User: The target is small ribosomal subunit protein bS16 from the Terrabacteria group.

Target sequence: MAVKIRLKRMGAKKKPFYRIVVADSRSPRDGRFIETIGTYNPVAEPAEIKIDEELALKWLQNGAKPSDTRSLLSKQGLLEKFHNLKYGK

Starting nanobody, numbered sequentially: QVQLVESGGGMVQPGGSLRLSCAASGFDFDFGSMAWVRRAPGKGPEWVSTINSGGDITYYADSVKGRFTISRDNAKNTLYLQMNSLKPEDTALYYCARDFNPLDYGDLKGMIYWGQGTQVTVSS

Co-folded model of the target and the binder:
């Protein structure tokens, strides 16, 4: 099963808030997601990112692919941590 | 620091019911899947049930389907297992666990954090 790490939009039209979710890439865009691994509030001051790092790394190790979350995961250092775990630095 | 504390175990007669609870702390309970695992006397661990972070997707071992119901209350950071129609074969130490690999439900390798367990004994 192919899975993606996506942002799921929450909140009001001009007040964006996101859940960071794992979803089946074959599901419709508004289909069911497997689980929530974090939240992203871009309008907080400062912007707020909450991620369960251990959970996120496990999903990356299991083949979940970042889509619209790649830049966010990179900024949190999670893609570097994933690379180090995978290739043993 | 992840802590999982089970409660609600006890002794019941065959056909009885128990409701297990698991209090969770040290992580955002809203994030990730949870599971129940049991260990019968002299046996290795057996997966019982898994529930996703939202509580809307559930899975059960064949041995408990139709008798057990997993649920969670994310506002209270609590996981539950309602056990009905209990049999002597259900006698075990029941553990609450985080399930980091819920797509391979029944695979214990994804269950890294476990509680201390609560004893359930079913006998006449």
């Amino acid at each position: 099963m192919a899975v993606k790490i996506r942002l799921k939009r929450m909140g009001a039209k001009k007040k964006p808030f996101y859940r960071i979710v794992v979803a089946d890439s074959r599901s419709p865009r508004d289909g069911r997601f497997i689980e929530t691994i974090g939240t992203y509030n871009p309008v907080a001051e400062p912007a707020e990112i909450k991620i369960d790092e251990e959970l996120a790394l496990k999903w990356l190790q299991n083949g979940a692919k970042p889509s619209d979350t790649r830049s966010l995961l990179s900024k949190q250092g999670l893609l570097e941590k994933f690379h180090n775990l995978k290739y043993g630095k | 620091q992840v802590q999982l504390v089970e409660s609600g175990g006890g002794m019941v007669q065959p056909g009885g019911s128990l409701r297990l609870s698991c209090a969770a702390s040290g992580f955002d309970f809203d994030f990730g899947s949870m599971a129940w695992v049991r260990r019968a006397p002299g046996k290795g661990p057996e997966w019982v049930s898994t529930i996703n972070s939202g509580g809307d997707i559930t899975y059960y071992a064949d041995s408990v389907k139709g008798r057990f119901t997993i649920s969670r209350d994310n506002a209270k950071n609590t996981l539950y297992l309602q056990m009905n129609s209990l049999k002597p074969e259900d006698t075990a130490l029941y553990y609450c666990a985080r399930d980091f690999n819920p797509l391979d439900y029944g695979d214990l390798k994804g269950m890294i954090y476990w509680g201390q367990g609560t004893q359930v004994t079913v006998s006449s």

Expert: Every structure and outcome here is predicted, with no binding measurements involved.

User: What do the nanobody edits F31N, D56E and I112W do together?

Expert: F31 in CDR1 lies against target residues T36 through T39 and D52. D56 has no steady contact, and I112 grazes target E54 and K58. The variant ranks far lower, with no reliable pose. Losing the broad aromatic contact may be responsible, though no edit is isolated. The start remains the parent, the design on which edits are made.

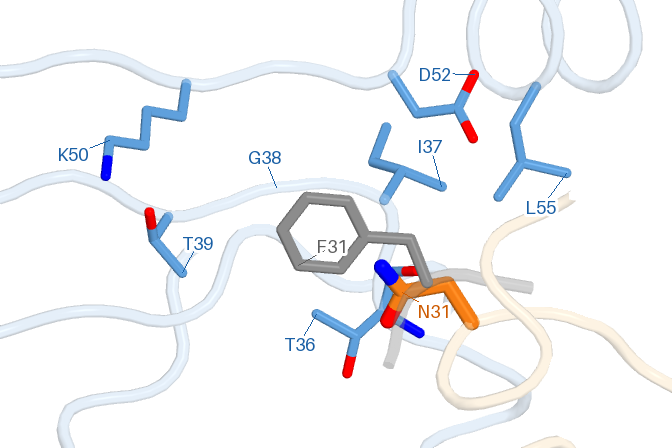
F31N beside target T36–T39 and D52, with the old side chain gray, the new orange and target residues blue. Dashes in these pictures mark polar contacts in a single prediction; the description keeps to bonds found in a majority of the models.

User: What about G32M?

Expert: G32 forms a backbone-to-backbone hydrogen bond with target T36. Methionine is predicted to be very harmful, leaving the placement uncertain. Such close backbones probably leave little room for a side chain.

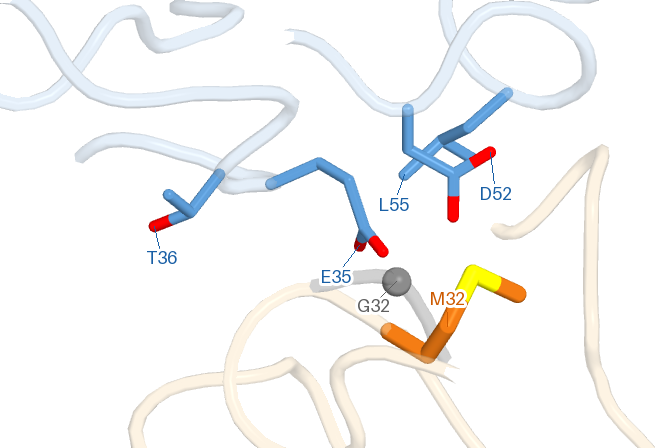
G32M near target E35, T36, D52 and L55.

User: And R98Y in CDR3?

Expert: R98 makes a salt bridge with target D52. The edit is expected to reduce affinity sharply, and no dependable pose emerges. Neutral tyrosine cannot replace the charge pairing, which likely explains the loss.

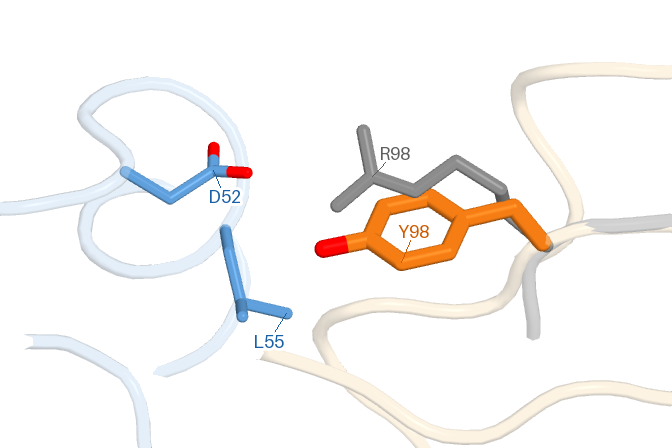
R98Y overlaid on the parent's pose, near target D52 and L55.

User: How do I57G and N101Y fare?

Expert: I57 in CDR2 rests on target R32, while N101 in CDR3 brushes target N62. The pair ranks far lower and cannot be placed reliably. Either lost packing or crowding by tyrosine could be the cause.

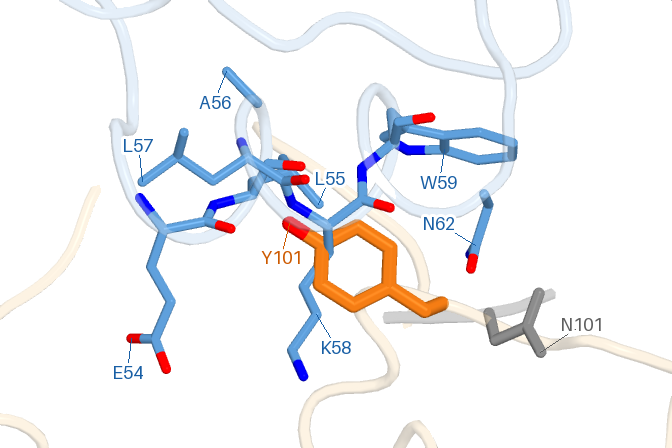
N101Y overlaid on the parent's pose, near target K58, W59 and N62.

User: What happens with F31W, I57L and Y113F?

Expert: F31 covers the target's T36–T39 strand, I57 meets target R32, and Y113 in CDR3 touches and hydrogen-bonds to target E54. Together the edits are predicted to be very harmful. The pose is unresolved; tryptophan may be too bulky, but the other edits could contribute.

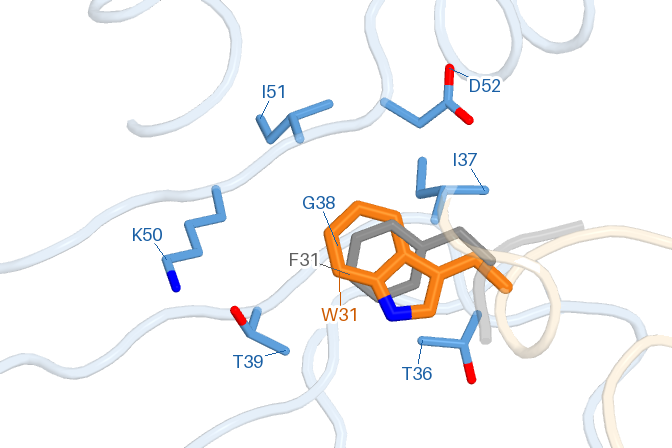
F31W beside target T36–T39 and K50–D52.

User: And D30E alone?

Expert: D30 in CDR1 only skims target T36. The edit is predicted to be harmless, ranking about level, and is not kept. Glutamate retains the charge and marginal contact, probably explaining the similarity.

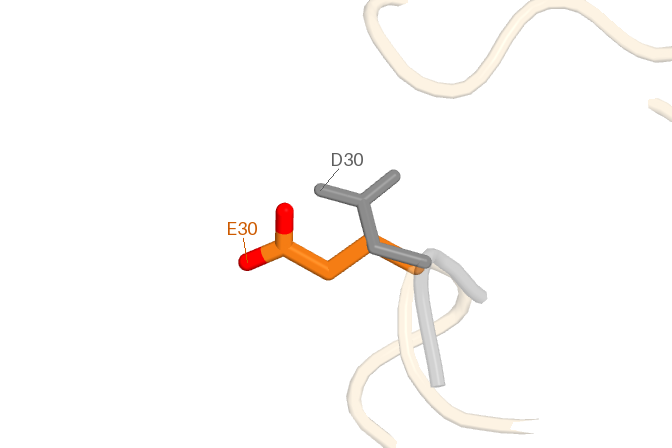
D30E in close-up.

User: What do D28T and P102V do?

Expert: D28 in CDR1 grazes target K50, and P102 in CDR3 sits against target W59. This pair ranks higher and becomes the parent. T28 has no steady contact, V102 still meets W59, and binder L103 loses target I34. Valine may suit the aromatic surface better, but either edit could supply the gain.

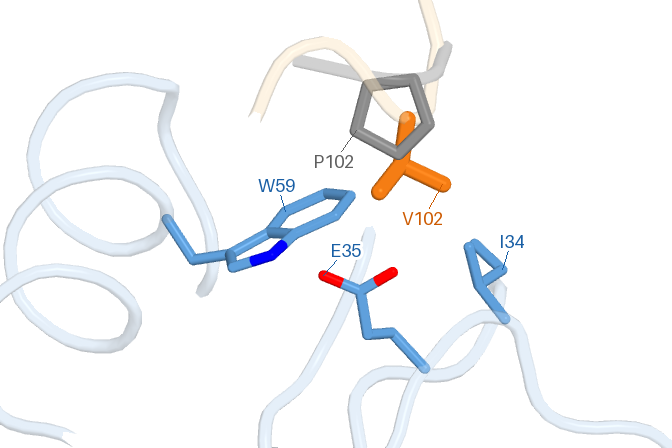
P102V near target I34, E35 and W59.

User: What about Y113K?

Expert: Y113 leans on target E54 and hydrogen-bonds to it. Expected affinity is about unchanged, and the parent stays. Lysine makes no steady contact, suggesting that this interaction is dispensable.

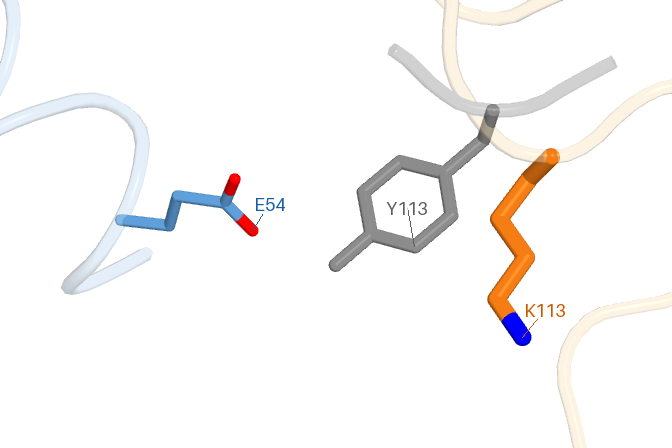
Y113K near target E54.

User: And F31S, R98I and Y113N?

Expert: F31 spans target T36–T39, K50 and D52, R98 pairs with that D52, and Y113 bonds to target E54. The combination ranks far lower, without a trustworthy pose. Since Y113 appears replaceable, the lost ring at 31 and charge at 98 are likelier causes.

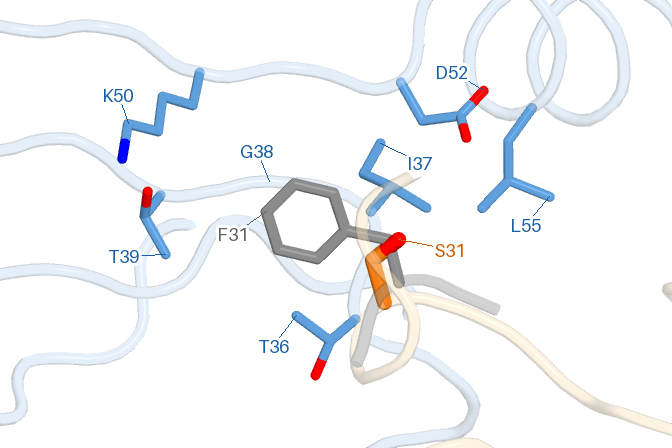
F31S overlaid on the parent's pose, near target T36–T39, K50 and D52.

User: What comes of S33T, S53N and V102I?

Expert: S33 in CDR1 hydrogen-bonds to target E35, S53 in CDR2 bonds to the backbone of target T36, and V102 touches target W59. A large reduction in affinity is expected, and the placement is uncertain. Larger residues may not fit where the serines approach the strand.

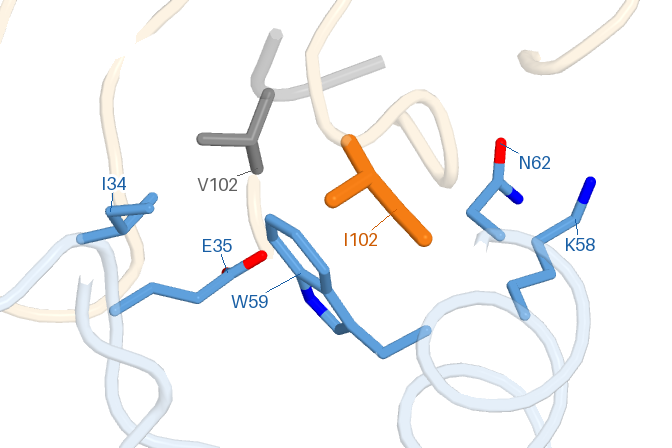
V102I near target I34, E35, K58, W59 and N62.

User: How about F31I, S53W and Y113K?

Expert: F31 and S53 meet the target strand around T36, and Y113 contacts target E54. These edits are predicted to be very harmful, yielding no reliable pose. Y113K is tolerated alone, so suspicion falls on the missing ring or the bulky tryptophan.

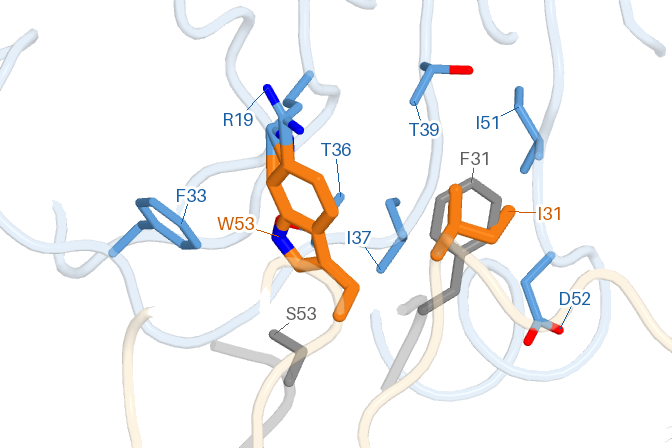
F31I and S53W near target R19, F33, T36 and D52.

User: And F31M with S33T?

Expert: F31 lies across target T36–T39, and S33 bonds to target E35. The variant ranks far lower, with its pose unresolved. Flexible methionine may replace a flat ring poorly, or threonine's extra methyl may disturb the hydrogen bonds.

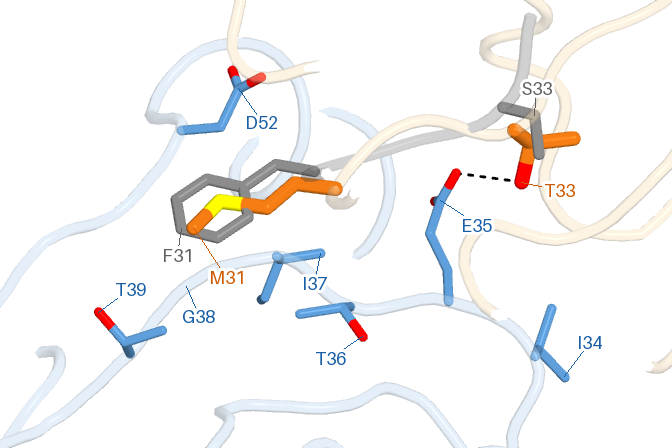
F31M and S33T beside target I34–T39 and D52.

User: What does V102I do alone?

Expert: V102 rests against W59 on the target helix. Isoleucine is expected to enhance affinity and joins the parent. It keeps that contact, while binder L103 regains target I34. The extra carbon probably fills this hydrophobic patch better, which points to the serine edits as the problem in the earlier combination.

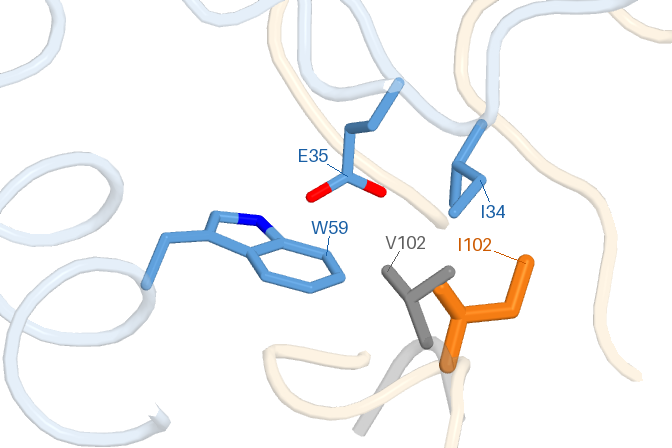
V102I near target I34, E35 and W59.

User: What about G32T and R98K?

Expert: G32 bonds to the backbone of target T36, and R98 pairs with target D52. The edits are predicted to be very harmful, with no dependable placement. Threonine may crowd the strand, as methionine might, and lysine may lack arginine's reach despite sharing its charge.

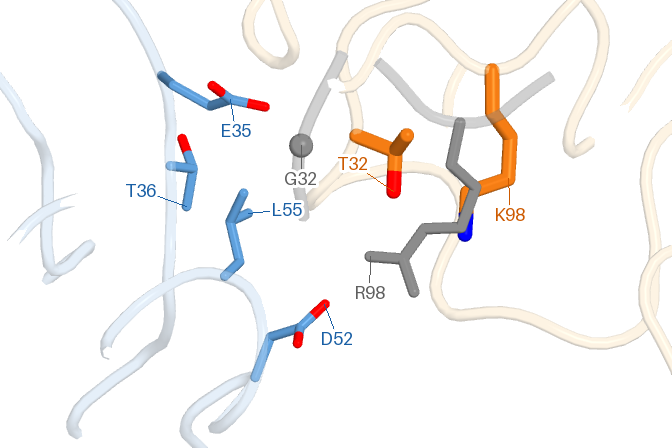
G32T and R98K near target E35, T36, D52 and L55.

User: How do D30E, D99S and G110N fare?

Expert: D30 skims target T36, while D99 and G110 in CDR3 have no steady target contact. The variant ranks lower and is dropped. Contacts at the edited positions stay the same, but others shift. Binder F100 trades target E54 and L55 for W59, which binder I102 loses. Binder R98 gains target L55, and S53 adds a backbone hydrogen bond to target E35. The edits may reshape CDR3 indirectly.

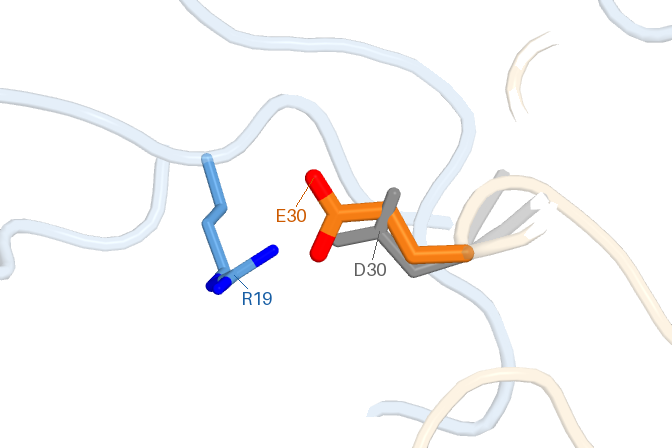
D30E near target R19.

User: And S53H, I57Q and L103V?

Expert: S53 meets target E35 and T36, I57 touches target R32, and L103 nestles against target M1, I34 and W59. This set is expected to reduce affinity greatly and gives no reliable pose. Histidine may crowd the strand, or valine may fall short of the hydrophobic patch.

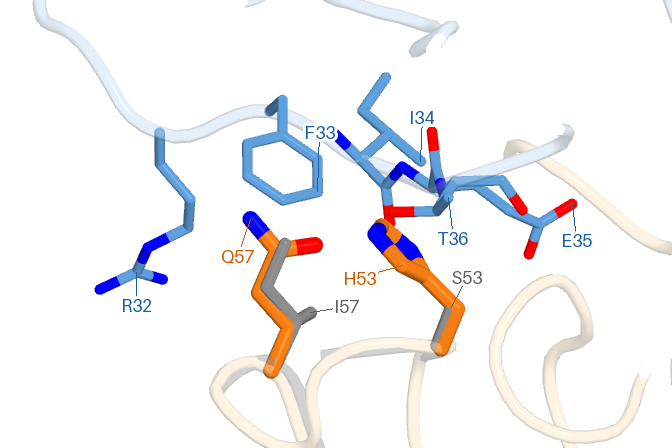
S53H and I57Q overlaid on the parent's pose, beside target R32–T36.

User: What happens with D30E, T58I and G110N?

Expert: D30 brushes target T36, and neither T58 in CDR2 nor G110 has a steady contact. The combination is predicted to be helpful and becomes the parent. E30 now forms a salt bridge with target R19, while I58 and N110 make no steady contact. The bridge may help, but D30E alone brings no gain in the starting design. The lower-ranking combination with D30E and G110N has D99S instead of T58I, suggesting that keeping D99, adding I58 or both matter.

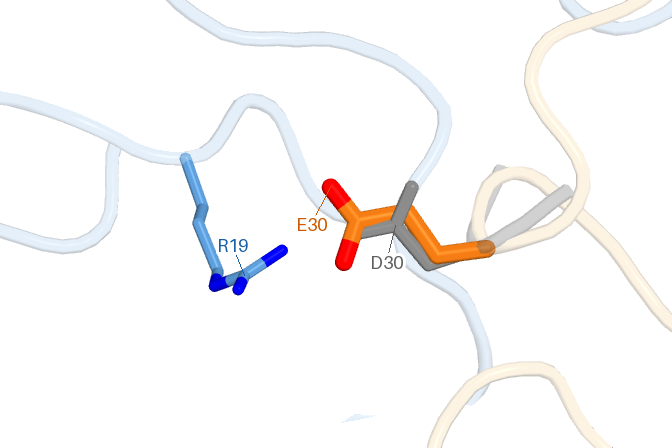
D30E beside target R19.

User: Which design is best overall?

Expert: The one carrying D28T, D30E, T58I, P102I and G110N ranks far higher than the start and has a confidently predicted interface.

Its sequence: QVQLVESGGGMVQPGGSLRLSCAASGFTFEFGSMAWVRRAPGKGPEWVSTINSGGDIIYYADSVKGRFTISRDNAKNTLYLQMNSLKPEDTALYYCARDFNILDYGDLKNMIYWGQGTQVTVSS

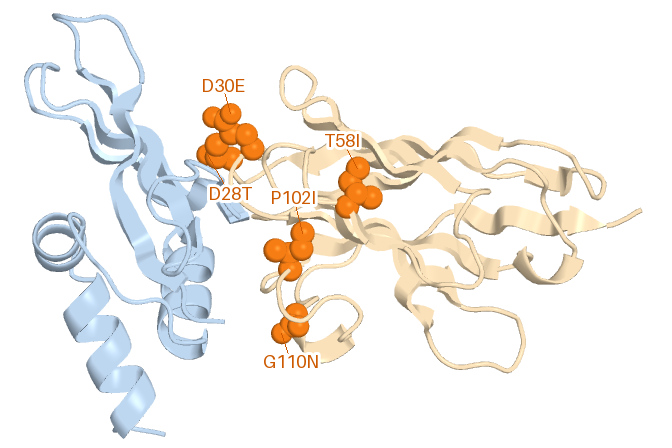
The final complex, with the target pale blue, the binder pale orange and changed side chains as orange spheres.

User: What does this target want from a binder?

Expert: Along the target's I34–T39 strand, the predictions favor a phenylalanine ring at binder position 31, glycine at 32 and small hydrogen-bonding serines at 33 and 53. Against the target helix bearing L55, K58 and W59, they favor hydrophobic F100, I102 and L103, with isoleucine preferred to valine at 102. Binder R98 supplies the charge for target D52, and E30 may add a useful bridge to target R19. Binder Y113 appears replaceable.

The predictions argue against adding a side chain at 32 or replacing R98. They also discourage replacing F31, enlarging the serines or changing D99, although that evidence comes only from combined edits.